Improving a minibinder against a bacterial GIY-YIG protein

The target is a bacterial protein containing a GIY-YIG domain, with this sequence: MFIVYVIRSTSSGKIYIGYTSDIEKRVKQHNLELPHRSKSYTYKNKGPWRIIYKEEYNTRIEAVKREKQLKSSKGRDYIKKLLNKVP

Its binding site spans helices, strands and loops, mixing arginines and lysines with tyrosines and aliphatic side chains.

The binder is a 91-residue helical miniprotein that starts as: MSRDDILEYLLDILSEGETDKERIKEMVEYFRENGGAKEFLEFFNNLSKEEKEAFLIAADFKSEKTLKKLAEKAYLFLQKDEKEFEKWLNQ

Co-folded model of the target and the binder:
Amino acid sequence: MFIVYVIRSTSSGKIYIGYTSDIEKRVKQHNLELPHRSKSYTYKNKGPWRIIYKEEYNTRIEAVKREKQLKSSKGRDYIKKLLNKVP
Amino acid sequence: MSRDDILEYLLDILSEGETDKERIKEMVEYFRENGGAKEFLEFFNNLSKEEKEAFLIAADFKSEKTLKKLAEKAYLFLQKDEKEFEKWLNQ
Repeated sequence: MFIVYVIRSTSSGKIYIGYTSDIEKRVKQHNLELPHRSKSYTYKNKGPWRIIYKEEYNTRIEAVKREKQLKSSKGRDYIKKLLNKVP
Repeated sequence: MSRDDILEYLLDILSEGETDKERIKEMVEYFRENGGAKEFLEFFNNLSKEEKEAFLIAADFKSEKTLKKLAEKAYLFLQKDEKEFEKWLNQ
């Protein structure tokens, strides 16, 4: 099971899009509760990071393709619409 | 660190990197602390077809040849003196 997710910083409103096979571990990494890559966008930008959207896929390829699609200009427009619907 | 953890780490490097130089830099830095050239070679030689495809998608590479060239460059720097790597980084 692979998860494509969108997290948002509660301090800055910035967005990060990723995929993972373990969402609980991955979110802890983004929030620096576990070791995290220092060059990562979410290391460089202040959290806390919260999940605002996720999708589940049976294969890694489906998930990575969807992650790439969400990172495109059309995908970011879709995410922007999601944010406008959340109070 | 599991194989899945290494795979996701490298996919992040490929997807977030703006240039191949940045990607190579991060891969070399990671593997210097995580098993060196031997672990790098073993990992890349054992990539499945599906895993290679995931890398191509993440990096927006059109062929496995491009992925192979990137990996070979990183492997070369894992085998060499740190001076040569630092010289290349500063070009």

All structures and binding effects here come from computation, not measurement. Each mutant carries substitutions in the binder and is compared with the parent sequence, meaning the best design so far.

Honestly, the mutant with tyrosine in place of Glu16 and glycine in place of Ala54 looks like a step backward for predicted binding. The tyrosine packs against target Tyr16 and Lys71 but gives up a salt bridge to target Arg37. Glycine loses alanine's packing on target Arg60 and may loosen its helix.

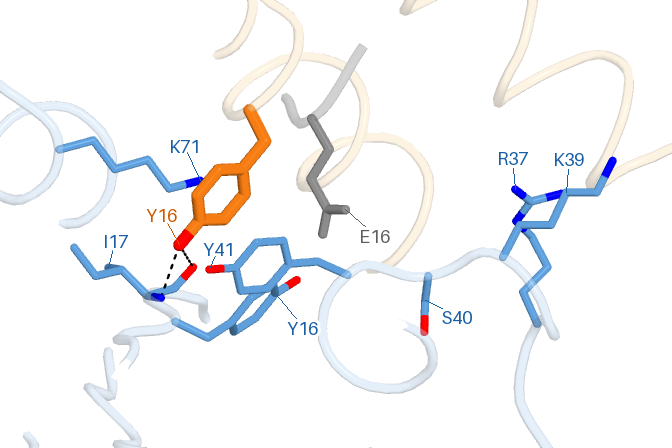
Tyrosine (orange, new) in place of Glu16 (gray, old), with target Tyr16, Arg37 and Lys71 in blue. Here and below, any dashes link polar atoms that lie close in one sampled model; only those that persist from model to model count as bonds in the text.

Looking at glutamine in place of Asp5, serine in place of Glu8, aspartate in place of Glu16 and leucine in place of Ile57, the predicted verdict is strongly unfavorable. Leucine keeps the old contacts, but the first helix loses its salt bridge to target Lys25 and hydrogen bonds to target Tyr16, Thr20 and Ser21, the likelier problem.

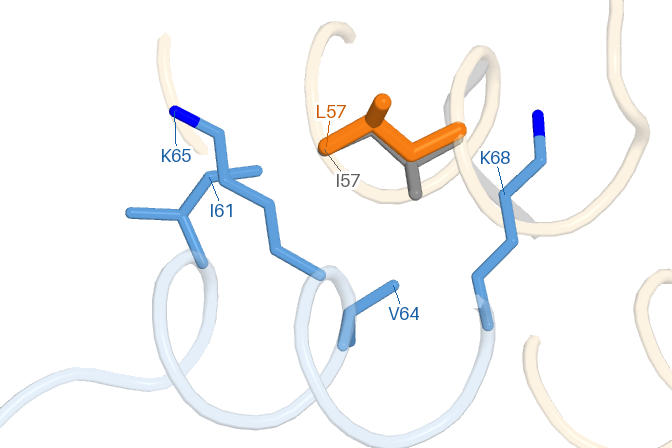
Leucine in place of Ile57, beside target Ile61, Val64, Lys65 and Lys68.

Given arginine in place of Lys25, the binder is expected to bind as before. Either side chain puts a positive charge near target Lys39, so any repulsion presumably remains.

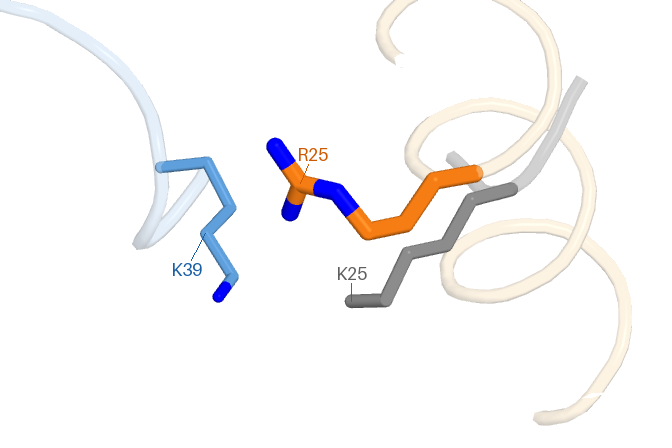
Arginine in place of binder Lys25, near target Lys39.

The mutant with aspartate in place of both Tyr9 and Glu16, glutamate in place of Asp12 and valine in place of Glu53 is set against the parent sequence, and its predicted binding is far inferior. The original residues engage target Tyr16, Arg26, Arg37 and Ile61. The mutant cannot be placed reliably, so its contacts offer no explanation.

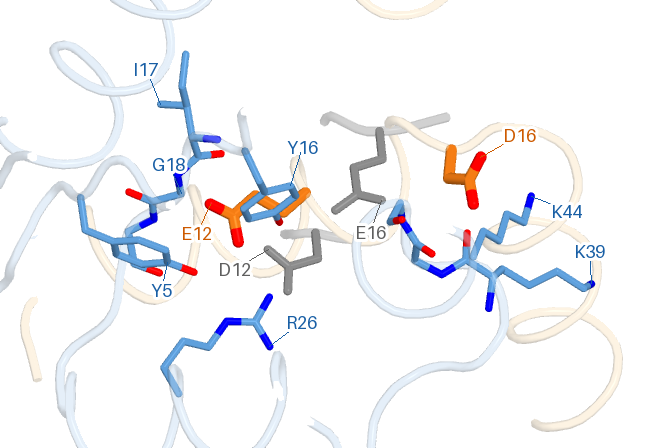
Aspartate in place of Glu16 and glutamate in place of Asp12, overlaid on the earlier pose near target Tyr16 and Arg26.

The way I see it, combining methionine in place of Glu8, aspartate in place of Ser15, asparagine in place of Lys25 and arginine in place of Ala54 is a large predicted loss. Again the arrangement is uncertain. Methionine cannot reproduce glutamate's hydrogen bonds, and arginine might repel target Arg60, but these are chemical guesses.

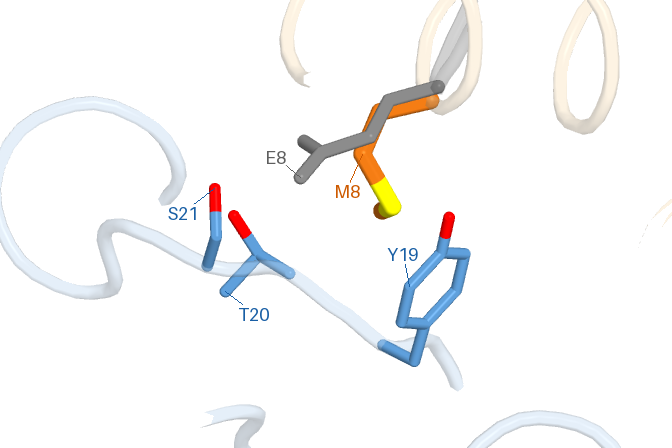
Methionine in place of Glu8, overlaid on the earlier pose near target Tyr19, Thr20 and Ser21.

Tryptophan in place of Glu26 looks like a wash in the prediction. Glutamate pairs with target Arg37 and rests against target Lys39, whereas tryptophan finds no lasting partner, suggesting those contacts are dispensable.

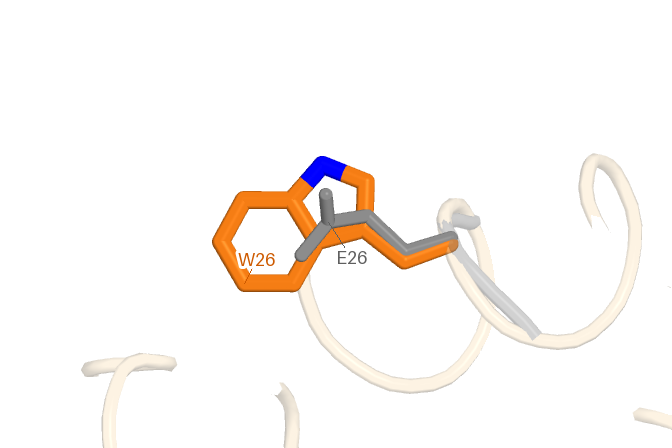
Tryptophan in place of Glu26, with the old binder overlaid on the new pose and no target residue nearby.

Looking at tryptophan in place of Glu50 and aspartate in place of Glu53, the computed verdict is unfavorable. Both glutamates lie against target Ile61, which their replacements only graze. Charged side chains can pack through their carbon stems, and losing that fit may be the cost.

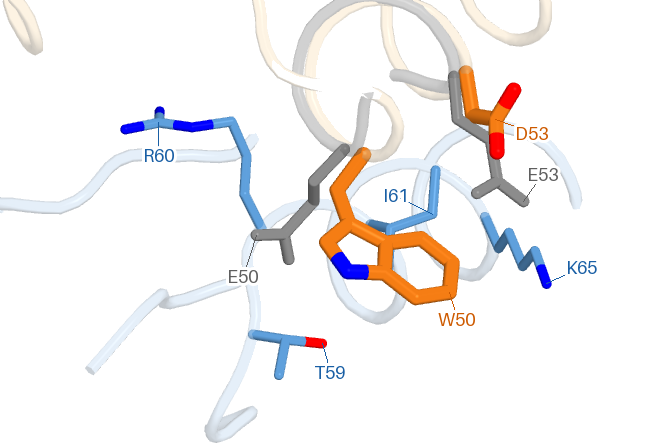
Tryptophan in place of Glu50 and aspartate in place of Glu53, near target Arg60, Ile61 and Lys65.

With methionine in place of Leu11 and glutamate in place of Asp12, the binder is predicted to bind more readily. Methionine keeps target Tyr19 and also reaches target Val64, while the longer acid keeps target Arg26 and adds a salt bridge to target Arg37. Extra reach may help at either position, and both substitutions enter the parent sequence.

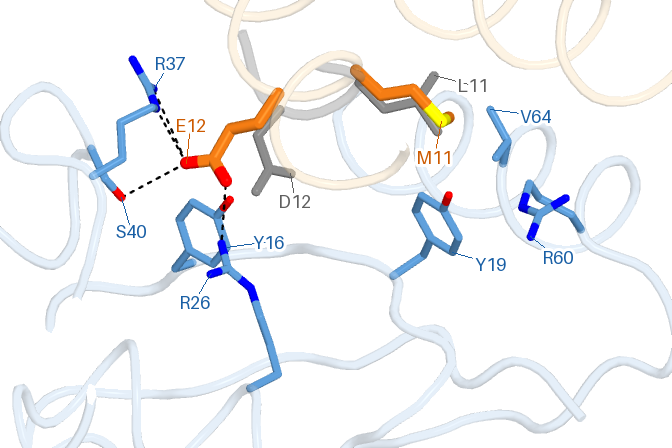
Methionine in place of Leu11 and glutamate in place of Asp12, among target Tyr19, Arg26, Arg37 and Val64.

Set against this parent sequence, the mutant with isoleucine in place of Ala54 and leucine in place of Ile57 has inferior predicted binding. Isoleucine extends to target Ile61 and Val64, but position 57 loses target Ile61 and binder Glu50 loses a salt bridge to target Arg60. The added bulk may displace its neighbors.

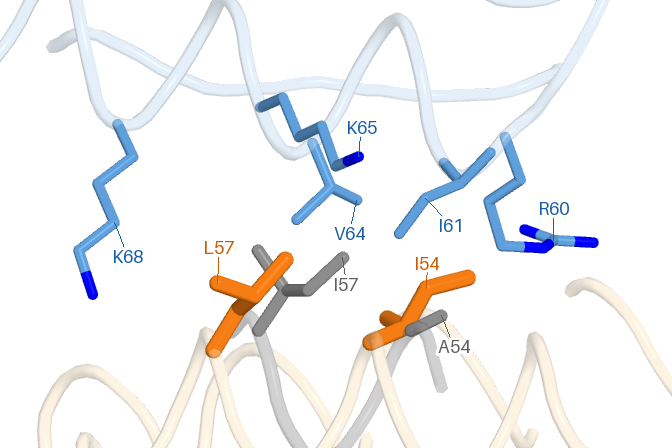
Isoleucine in place of Ala54 and leucine in place of Ile57, facing target Arg60, Ile61 and Val64.

As I read the prediction, glutamate in place of Tyr9 is a gain for binding. Tyrosine simply leans on target Arg37. Glutamate forms salt bridges with target Arg26 and Arg37, plus hydrogen bonds to target His36 and the Arg37 backbone. An acid appears to suit this basic patch, and it is carried forward.

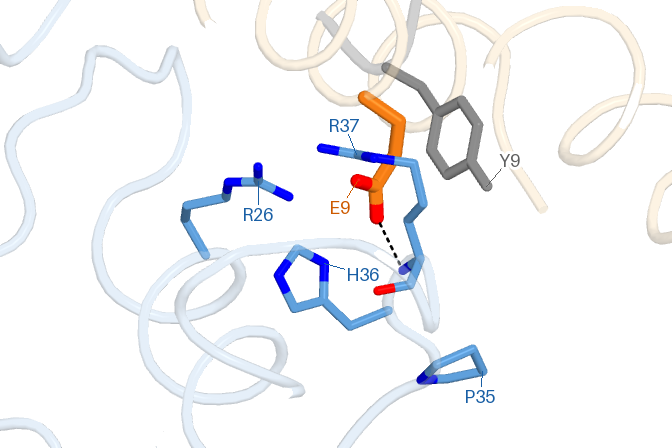
Glutamate in place of Tyr9, beside target Arg26, His36 and Arg37.

Honestly, the mutant with lysine in place of Arg32 and aspartate in place of Ser48 looks unchanged in modelled binding. Neither position holds a steady contact with the target, before or after.

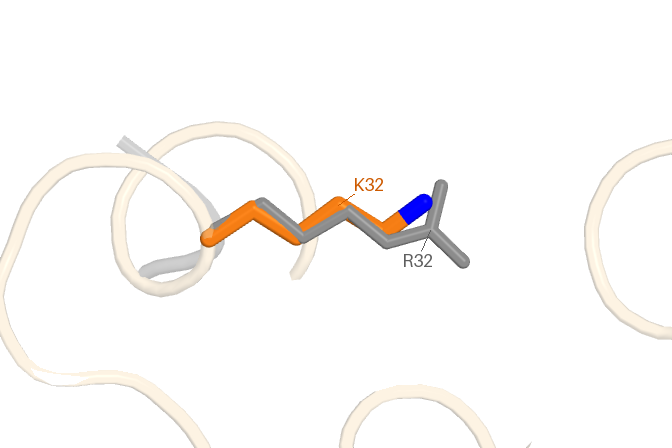
Lysine in place of Arg32, with no target residue nearby.

For serine in place of Asp5, the predicted verdict is neutral. The salt bridge to target Lys25 becomes a hydrogen bond, and the bond to target Gln29 survives. New hydrogen bonds from binder Ser2 and Asp4 may compensate, but the parent sequence keeps aspartate.

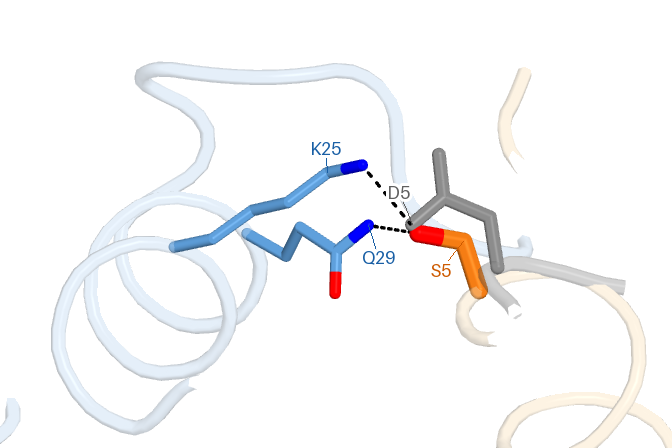
Serine in place of Asp5, near target Lys25 and Gln29.

Put methionine in place of Phe55 and valine in place of Ala71, and the binder is expected to bind more readily. Neither position steadily touches the target in either form, yet binder Asp4 and Glu8 gain salt bridges to target Arg60 and Arg26, respectively. The effect may be indirect, through the binder's own packing. Both substitutions are kept.

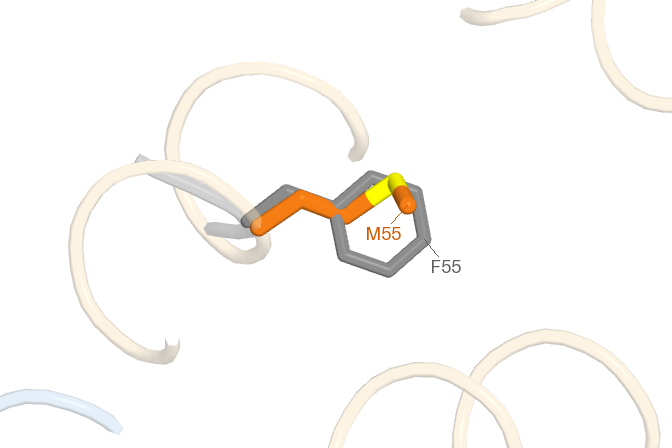
Methionine in place of Phe55, with no target residue nearby.

The mutant with asparagine in place of Glu12 and glutamine in place of Glu16 is set against the parent sequence, and its computed binding is far inferior. Both positions lose their salt bridges to target Arg37, and position 12 also loses its hold on target Arg26 and Tyr16. Glutamine finds new hydrogen bonds, but removing both charges may outweigh them.

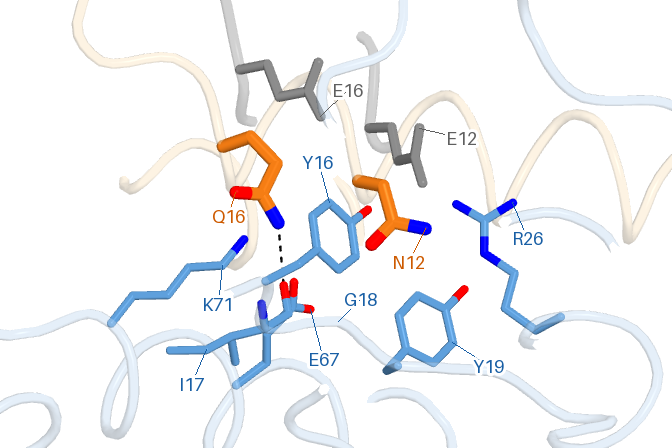
Asparagine in place of Glu12 and glutamine in place of Glu16, near target Tyr16, Arg26 and Lys71.

The way I see it, tyrosine in place of Glu26 is a non-event for predicted binding. Packing against target Lys39 persists, and the lost salt bridge to target Arg37 again seems expendable.

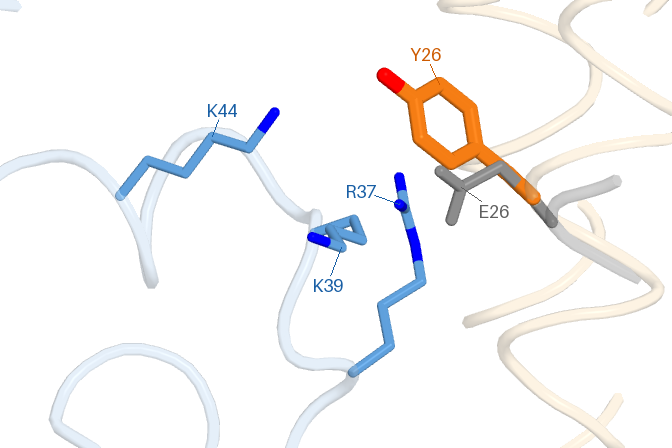
Tyrosine in place of Glu26, near target Arg37 and Lys39.

Valine in place of Glu12 looks like a wash in the model. It only brushes target Tyr16, Arg26 and Arg37, all of which glutamate bonds to. The contacts do not explain this tolerance, which cautions against blaming the asparagine and glutamine mutant's result on the charge at position 12 alone.

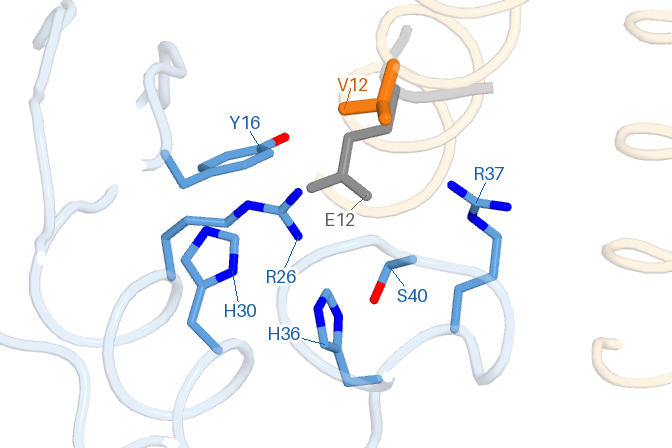
Valine in place of Glu12, near target Tyr16, Arg26 and Arg37.

Looking at methionine in place of Leu7, histidine in place of Met11, aspartate in place of Glu53 and leucine in place of Ile57, the predicted verdict is favorable. Histidine retains target Tyr19 and Val64 and adds a hydrogen bond to target Glu67, while leucine extends to target Lys68. Methionine still meets target Arg60, and aspartate largely lets go of target Ile61. No substitution can be credited alone, and all four join the parent sequence.

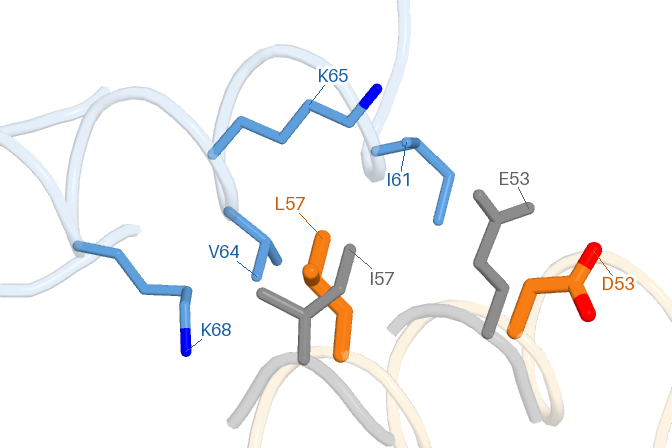
Leucine in place of Ile57 and aspartate in place of Glu53, facing target Ile61, Val64, Lys65 and Lys68.

With asparagine in place of His11, glutamine in place of Glu12, serine in place of Asp53 and valine in place of Ala54, the binder is predicted to bind less readily. Asparagine keeps the hydrogen bond to target Glu67 but no longer packs against it, and glutamine trades salt bridges for hydrogen bonds. Serine changes little, while valine adds bulk against target Ile61 and Val64. These effects cannot be separated.

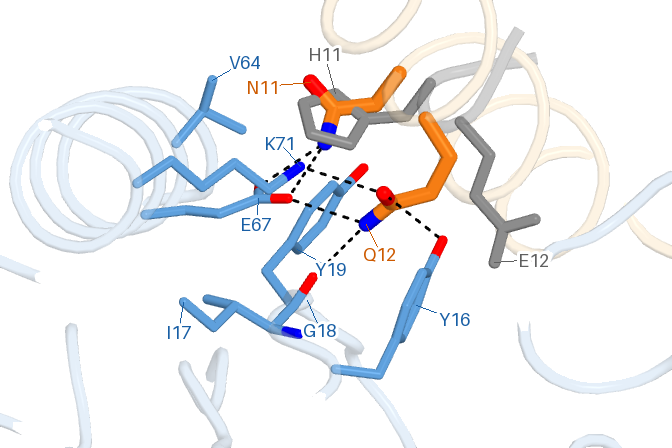
Asparagine in place of His11 and glutamine in place of Glu12, near target Tyr16, Tyr19 and Glu67.

The best design is therefore the standing parent sequence, carrying Met7, Glu9, His11, Glu12, Asp53, Met55, Leu57 and Val71. Its interface is confidently modelled, and its predicted binding is far better than at the start: MSRDDIMEELHEILSEGETDKERIKEMVEYFRENGGAKEFLEFFNNLSKEEKDAMLLAADFKSEKTLKKLVEKAYLFLQKDEKEFEKWLNQ

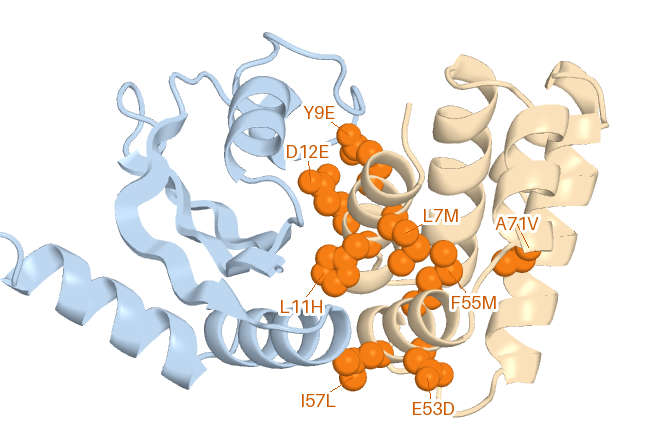
The final complex, with the target pale blue, the binder pale orange and side chains changed from the start as orange spheres.

The predictions favor an acidic first helix facing target Arg26 and Arg37. Binder Glu9 has the clearest individual support, with Glu8, Glu12 and Glu16 extending the polar network. Position 11 appears to suit a side chain that packs on target Tyr19 and Val64, with histidine also bonding to target Glu67. On the binder's fourth helix, they favor alanine at 54 and an aliphatic residue at 57 against target Ile61 and Val64, along with the Met55 and Val71 pair outside the interface.

Binder positions 5, 25 and 26 tolerate the single substitutions tried. The predictions discourage removing several acids from the first helix at once. Every mutant replacing binder Glu8, Glu16 or Ala54 also fares worse, although each carries other substitutions too.